# Binding a mycobacterial sigma-70 region 4 type 2 domain with a minibinder

The site on this target, an RNA polymerase sigma factor 70 region 4 type 2 domain-containing protein from Mycobacteriaceae, poses a problem of mixed chemistry. Its helices present leucines, valine and isoleucine alongside tyrosines, histidine and basic residues, so a binder must cover nonpolar surface while accommodating polar groups. All structures and binding changes described here are computed predictions, not observations.

Target sequence: MVPSGGADQVKGALTQLSGRYRAMIYRSYYLGWTTAQIAADLGIDDDTVKGELHDALCALRAGLRSGAAQA

Starting 86-residue minibinder: SKILKKLKEIEERLEALLKILKAKSPEEKKKIKKEIDERLSDILEILPKVIVEIPFMDSDEPDSEEIAKTLLVVLDKYIETKEQLN

Here is the predicted structure of the unmutated complex.
């Protein structure tokens, strides 16, 4: 397997996230939403959104460490 | 690049928080926990926005490898800071 550039590694790690974690990260970017706005849209409290973002970041780190074997 | 600069700024903010926490007794950590949690919440508002920009970078961007490396360092420091707070 040929190693990709760093941006491809990050893209691969994002693709490997669960749908919910990936959506949480992308809502922040595409909609320009704060965590409070995300919370209101999902019908959950702000602390829950922050916890899920935390979990998504942990999963992303794990994906980056396991590498871009999926590329 | 703008993405690398933003990641380095976040890394510096996290390192400053870790330095503060490592210098504090458990009782002092309790006193500042709310402030540190607010600084981490600030980072949660910005870091995902920087992360999603990375896949749109040109793959031949000279910073590409450094960005992936720096993102790992940022994530490591973020997780360590949360662990220091309990």
């Amino acid at each position: 397997m040929v190693p990709s550039g760093g941006a491809d590694q990050v893209k691969g790690a994002l693709t490997q996230l669960s749908g919910r974690y990936r959506a949480m990260i992308y809502r922040s970017y595409y909609l320009g939403w704060t965590t409070a706005q995300i919370a209101a849209d999902l019908g959950i409290d702000d602390d829950t959104v922050k916890g899920e973002l935390h979990d998504a970041l942990c999963a992303l780190r794990a994906g980056l460490r396991s590498g871009a074997a999926q590329a | 690049s703008k993405i690398l600069k933003k990641l380095k700024e976040i890394e510096e903010r996290l390192e400053a928080l870790l330095k503060i926490l490592k210098a504090k007794s458990p009782e002092e950590k309790k006193k500042i926990k709310k402030e540190i949690d607010e600084r981490l919440s600030d980072i949660l508002e910005i870091l995902p926005k920087v992360i999603v920009e990375i896949p749109f970078m040109d793959s031949d961007e000279p910073d590409s490898e450094e960005i992936a490396k720096t993102l790992l360092v940022v994530l490591d420091k973020y997780i360590e800071t949360k662990e220091q707070l309990n």

Mutations always refer to the binder. Each candidate is made from, and compared with, the best design so far, called the parent.

## 1. Positions 76 and 78

Predicted affinity after p.Asp76Lys and p.Tyr78Asp stands far below that of the parent. In the parent, Asp76 forms salt bridges with target Arg61 and Arg65, while Tyr78 hydrogen-bonds to target His54 and lies against Leu57. The candidate cannot be placed reliably. Charge repulsion and loss of the aromatic ring are both plausible causes.

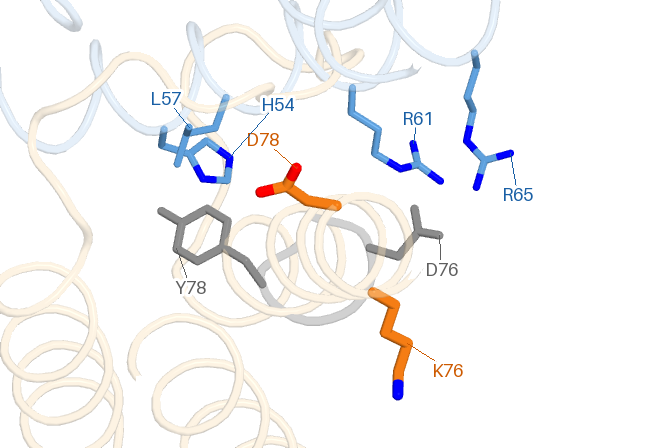
Mutations p.Asp76Lys and p.Tyr78Asp, overlaid on the parent's pose near target His54, Leu57, Arg61 and Arg65, with old side chains gray, new ones orange and target residues blue. Each close-up shows one of several predicted models, with close polar atoms joined by dashes; the description keeps to bonds found in a majority of the models.

## 2. Position 26

Binding after p.Pro26Lys is predicted to be essentially unchanged. Neither residue keeps a lasting contact with the target, which probably explains the indifference.

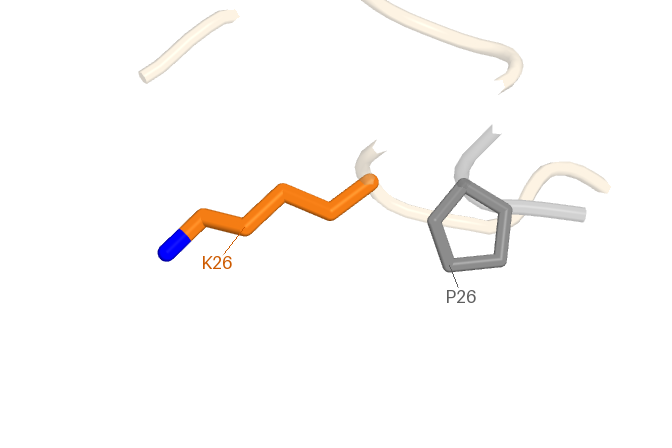
Mutation p.Pro26Lys, with no target residue near enough to draw.

## 3. Position 49

Once p.Lys49Tyr is made, the modelled interaction is about as strong as the parent's. Lysine rests against target Ser28 and Tyr29; tyrosine keeps only Tyr29, and the ring brings no evident advantage.

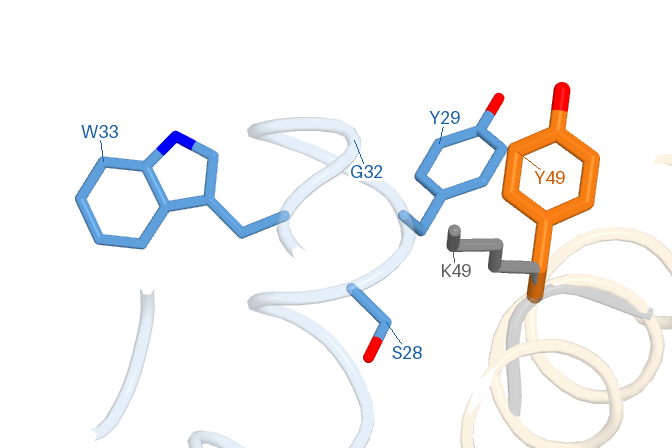
Mutation p.Lys49Tyr beside target Ser28, Tyr29, Gly32 and Trp33.

## 4. Position 53

Consider p.Glu53Asp. Relative to the parent, predicted affinity is neither appreciably raised nor lowered. The shorter acid stays against target Tyr29 and adds a hydrogen bond to it, but binder Lys49 loses contact with that tyrosine, perhaps offsetting the gain.

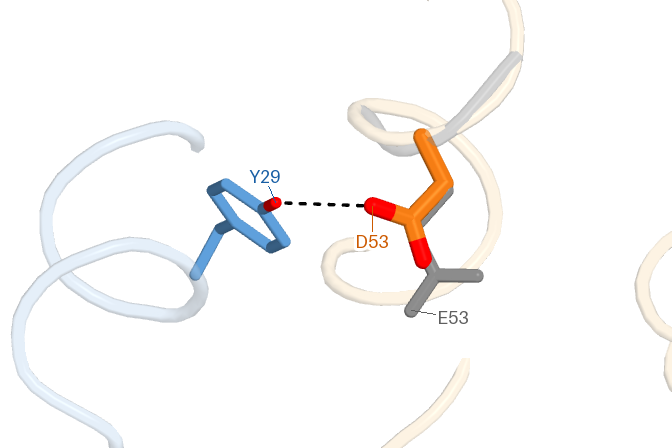
Mutation p.Glu53Asp beside target Tyr29.

## 5. Position 64

Computed affinity after p.Ser64Thr stands about level with the parent's. Serine hydrogen-bonds to the backbone of target Gly6 and Ala7, whereas threonine simply packs against Ala7. Those bonds appear replaceable.

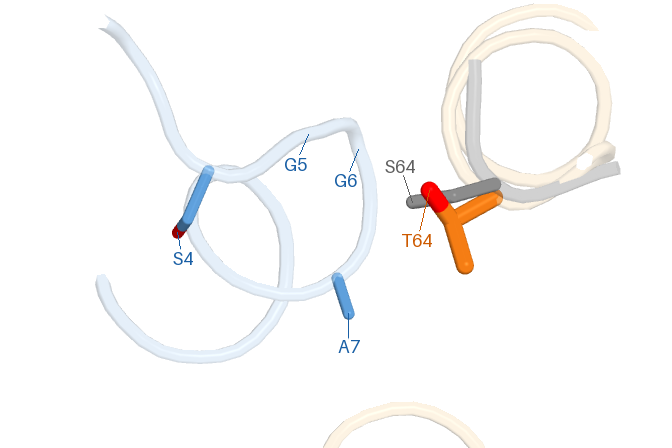
Mutation p.Ser64Thr beside target Ser4, Gly5, Gly6 and Ala7.

## 6. Positions 45 and 82

Binding after p.Glu45Arg and p.Lys82Tyr is expected to remain much the same. Glu45 contacts target Thr34 and hydrogen-bonds to Thr35, while arginine only grazes Thr34. Tyr82, like the lysine, lies against target His54. The bonds to Thr35 thus seem dispensable, unless the tyrosine compensates.

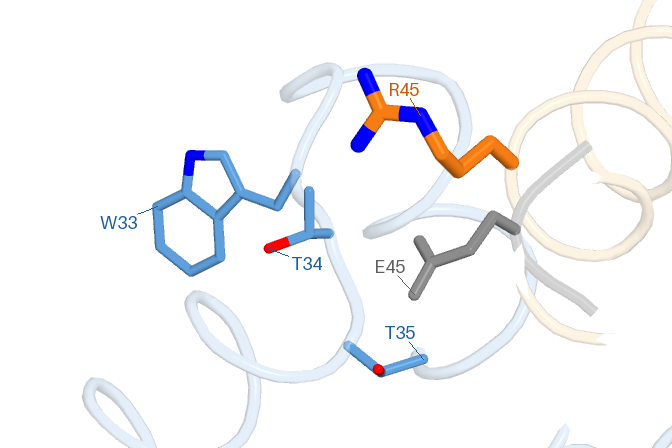
Mutation p.Glu45Arg near target Trp33, Thr34 and Thr35.

## 7. Positions 45, 48, 68 and 82

Once p.Glu45Arg, p.Pro48Ile, p.Ala68Lys and p.Lys82Tyr are made, the predicted interaction is strengthened, and this candidate becomes the parent. Pro48, in helix 2, contacts only target Ile25; isoleucine also reaches Ser28, Tyr29 and Leu53. In helix 3, Lys68 keeps alanine's contact with target Gly6 and adds packing and a hydrogen bond to Gln9. Tyr82 spans target Lys50 and His54, while Arg45 remains peripheral.

Since the mutations at 45 and 82 were neutral as a pair, the gain probably involves fuller nonpolar packing by Ile48, the longer reach of Lys68, or both.

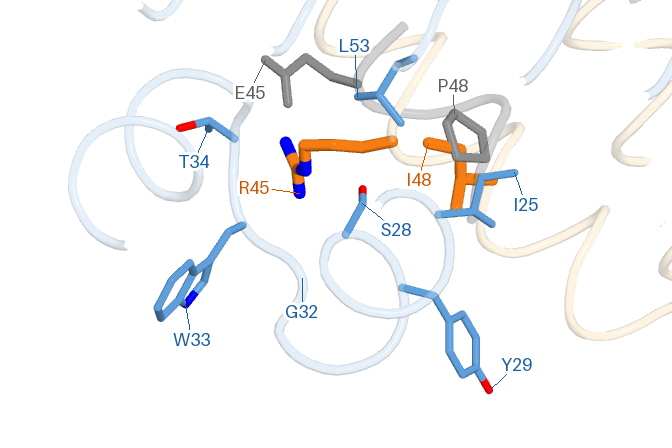
Mutations p.Glu45Arg and p.Pro48Ile among target Ile25, Ser28, Tyr29, Trp33, Thr34 and Leu53.

## 8. Positions 64 and 76

Consider p.Ser64Leu with p.Asp76Ser. Modelled affinity stays close to the parent's. Leucine trades serine's backbone hydrogen bonds for packing against target Gly6 and Ala7. Ser76 gives up the salt bridges but hydrogen-bonds to target Arg61, suggesting that a neutral polar group can serve here.

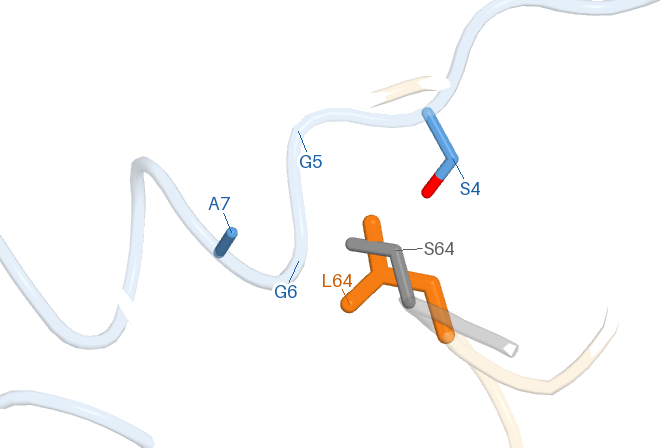
Mutation p.Ser64Leu beside target Ser4, Gly5, Gly6 and Ala7.

## 9. Positions 55, 72, 82 and 83

Predicted affinity after p.Pro55Tyr, p.Leu72Phe, p.Tyr82Phe and p.Glu83Lys falls below that of the parent. Tyr55 keeps proline's contacts with target Lys11 and Leu14, and Phe72 adds target Arg65 to Arg61 and Leu64. However, Phe82 no longer reaches target Lys50, and Lys83 loses glutamate's hydrogen bond to His54. These losses may matter, but no mutation is isolated.

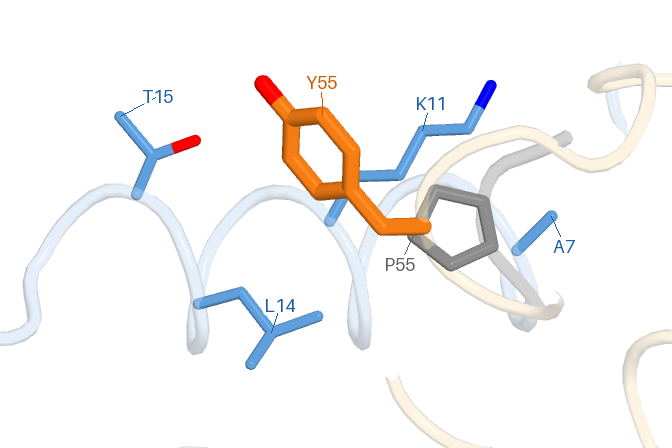
Mutation p.Pro55Tyr near target Ala7, Lys11, Leu14 and Thr15.

## 10. Position 56

Binding after p.Phe56Lys is computed to be little changed. Phenylalanine has no persistent partner in this parent, and lysine gains a hydrogen bond to target Tyr29. Such a bond may be worth little where water competes for it.

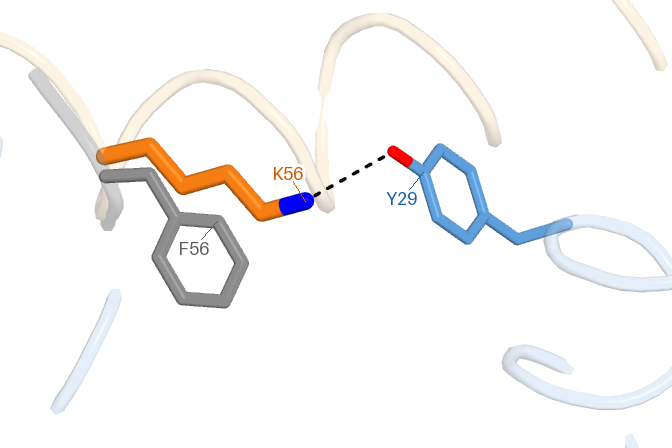
Mutation p.Phe56Lys beside target Tyr29.

## 11. Positions 45, 48, 71 and 75

Once p.Arg45Val, p.Ile48Phe, p.Leu71Asp and p.Leu75Trp are made, the predicted interaction is severely undermined, and no dependable binding geometry emerges. In the parent, Leu71 meets target Val10 and Leu64, and Leu75 meets target Leu57, Leu60 and Arg61. Burying a carboxylate here is probably costly, and larger rings at 48 and 75 may crowd the interface. Arg45 has little contact to lose.

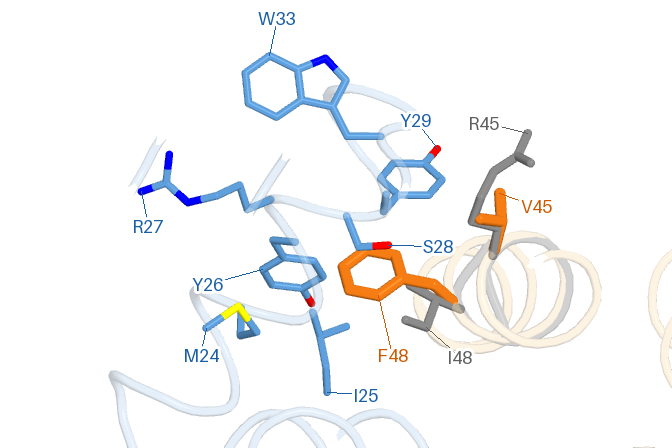
Mutations p.Ile48Phe and p.Arg45Val, overlaid on the parent's pose near target Ile25, Ser28, Tyr29 and Trp33.

## 12. Positions 51, 54, 55 and 78

Consider p.Ile51Leu, p.Ile54Val, p.Pro55Lys and p.Tyr78Phe. Relative to the parent, predicted affinity is lowered. Leu51 retains target Leu14 and Leu60, and Phe78 retains Leu57. The smaller Val54 keeps target Val10 but loses Ala7, and Lys55 only brushes proline's partners, Lys11 and Leu14. Looser packing or neighbouring positive charges could be responsible.

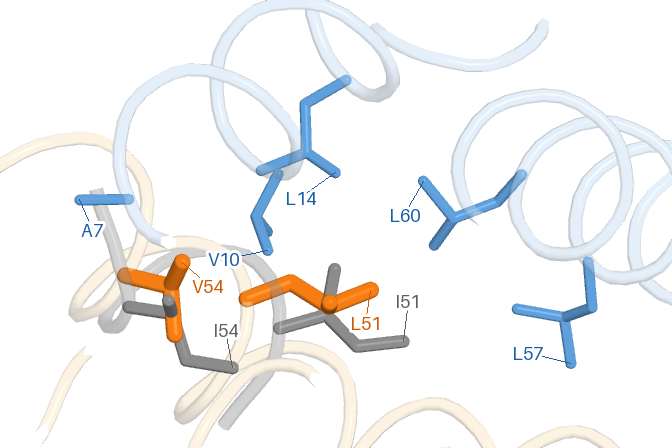
Mutations p.Ile51Leu and p.Ile54Val among target Ala7, Val10, Leu14, Leu57 and Leu60.

## 13. Positions 48, 65, 71 and 75

Computed affinity after p.Ile48Val, p.Glu65Pro, p.Leu71His and p.Leu75Met stands far below the parent's, and the candidate's placement is uncertain. Ile48, Leu71 and Leu75 are again replaced together, with a polar residue at 71 facing the nonpolar patch. Proline also cannot reproduce a glutamate's side-chain chemistry and may distort helix 3, where Glu65 hydrogen-bonds to the backbone of target Gly6.

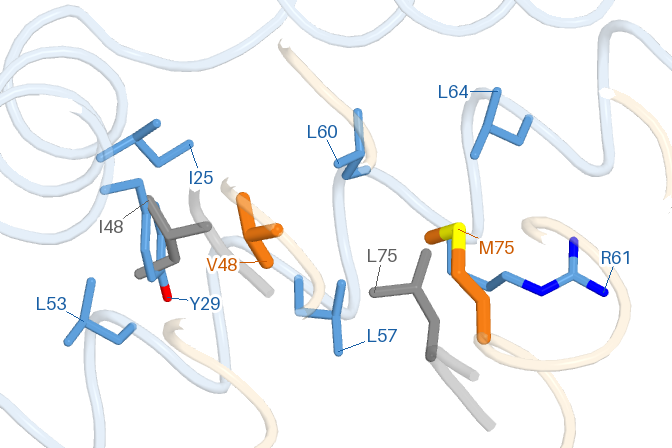
Mutations p.Leu75Met and p.Ile48Val near target Ile25, Tyr29, Leu53, Leu57, Leu60 and Arg61.

## 14. Positions 48 and 82

Binding after p.Ile48Pro and p.Tyr82Arg is predicted to be reduced. Proline keeps target Ile25 and Ser28 but loses Tyr29 and Leu53, while arginine keeps His54 but loses Lys50. This fits a contribution from Ile48, although the change at 82 prevents a clean assignment.

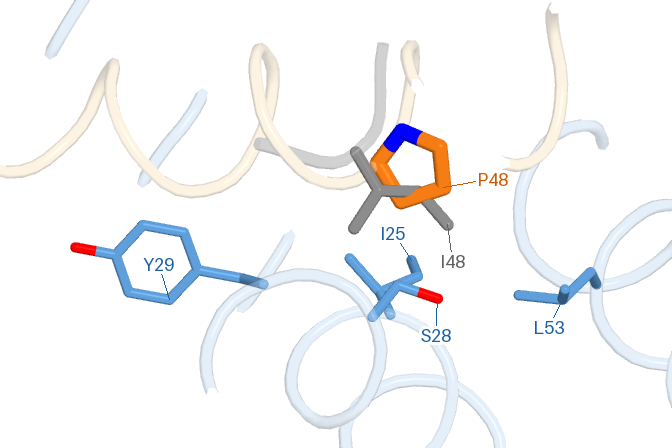
Mutation p.Ile48Pro among target Ile25, Ser28, Tyr29 and Leu53.

## 15. Positions 53 and 63

Once p.Glu53Asp and p.Asp63Asn are made, the modelled interaction is strengthened, and both mutations pass into the new parent. Asp53 again adds a hydrogen bond to target Tyr29, while loop position 63 has no stable target contact before or after. Because p.Glu53Asp alone was neutral in the starting design, the gain may depend on the altered background or on removing the loop's charge; the contacts do not settle this.

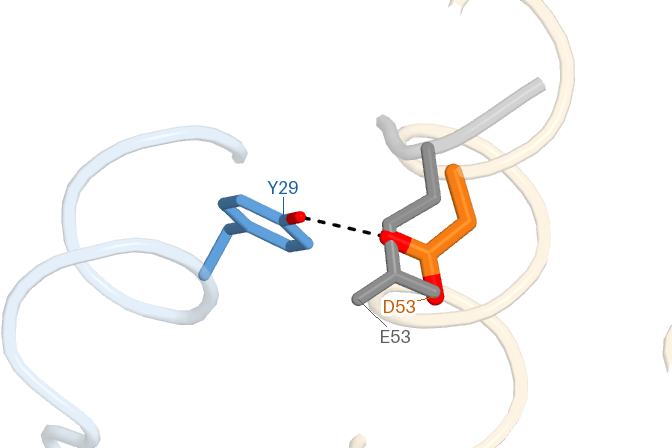
Mutation p.Glu53Asp beside target Tyr29.

## 16. Position 55

Consider p.Pro55Asp. Predicted affinity is about that of the parent. Aspartate keeps target Leu14, loses Lys11 and hydrogen-bonds to Tyr26. Binder Phe56 and Met57 gain contacts with target Tyr29 and Ala7, respectively, while binder Ile54 loses Ala7. The changes apparently balance.

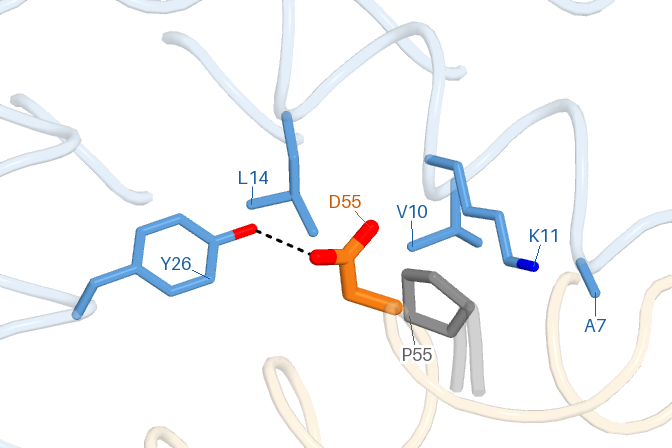
Mutation p.Pro55Asp near target Ala7, Val10, Lys11, Leu14 and Tyr26.

## 17. Position 41

Expected affinity after p.Ser41Tyr stands below that of the parent. Serine only skims target Lys50, whereas tyrosine hydrogen-bonds to target Ser28 and the Trp33 backbone and rests against Thr34 and Thr35. Yet binder Asp53 and Glu83 lose their hydrogen bonds to target Tyr29 and His54. The bulky ring may shift the binder, so that local gains cost more elsewhere.

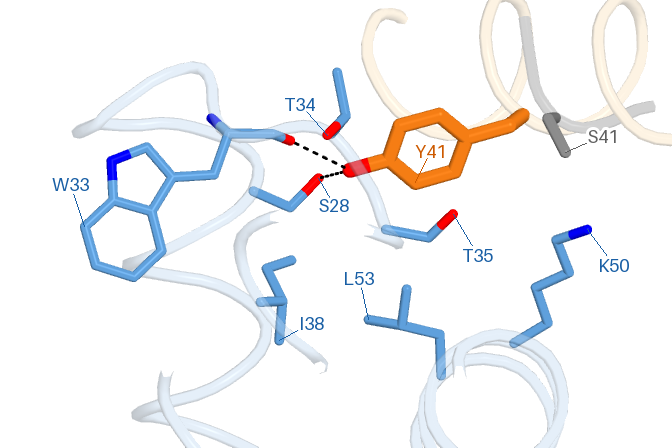
Mutation p.Ser41Tyr near target Ser28, Trp33, Thr34, Thr35 and Lys50.

## 18. Positions 44, 51, 68 and 82

Binding after p.Leu44Ile, p.Ile51Ser, p.Lys68Arg and p.Tyr82Phe is predicted to weaken. Position 44 switches from target Leu53 to Leu57, and Arg68 preserves lysine's contacts while adding target Val10. Ser51 scarcely reaches target Leu14 and Leu60, which isoleucine covers, and Phe82 again loses Lys50. A small polar residue at nonpolar position 51 is a likely, though unisolated, liability.

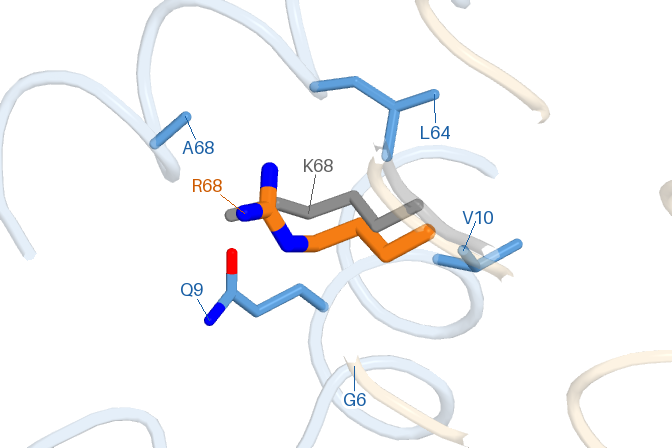
Mutation p.Lys68Arg near target Gly6, Gln9, Val10, Leu64 and Ala68.

## 19. Position 55

Once p.Pro55Gly is made, the predicted interaction is strengthened, and the mutation is kept. Glycine exchanges proline's packing against target Lys11 and Leu14 for glancing contact, while binder Phe56 and Met57 settle against target Tyr29 and Ala7. The neutral Asp55 candidate gains these contacts too, so they cannot fully explain the result. Greater backbone freedom near the end of helix 2, without a side chain to accommodate, may help.

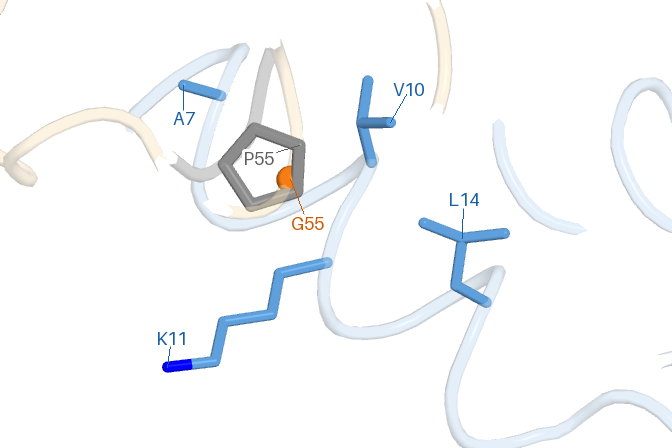
Mutation p.Pro55Gly near target Ala7, Val10, Lys11 and Leu14.

## What the target asks of a binder

Candidate 19 is the best overall, with a confidently modelled interface and predicted binding far stronger than the starting design's. It carries p.Glu45Arg, p.Pro48Ile, p.Glu53Asp, p.Pro55Gly, p.Asp63Asn, p.Ala68Lys and p.Lys82Tyr.

Final sequence: SKILKKLKEIEERLEALLKILKAKSPEEKKKIKKEIDERLSDILRILIKVIVDIGFMDSDEPNSEEIKKTLLVVLDKYIETYEQLN

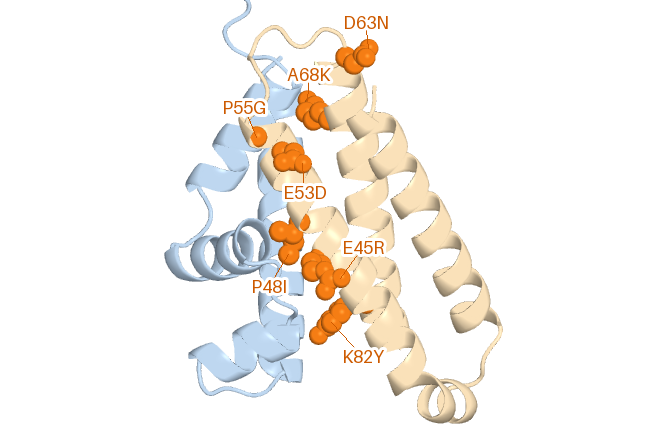
The final complex, with the target pale blue, the binder pale orange and side chains that differ from the start shown as orange spheres.

The predictions favor an aliphatic centre on helices 2 and 3: binder Ile48 against target Ile25 and Leu53, Ile51 against Leu14 and Leu60, Ile54 against Ala7 and Val10, and Leu71 and Leu75 against Val10, Leu57, Leu60 and Leu64. Around it, they favor binder Asp53 bonded to target Tyr29, Lys68 reaching Gln9, an acidic or small polar residue at 76 facing Arg61, Tyr82 and Glu83 beside His54, and glycine at 55. Binder positions 26, 49, 56 and 64 tolerate the replacements tried.

They disfavor tyrosine at 41 and, on the evidence of combined mutations only, polar residues at 51 or 71, reshaping positions 48 and 75 together, losing tyrosine at 82, and pairing a positive charge at 76 with an acid at 78.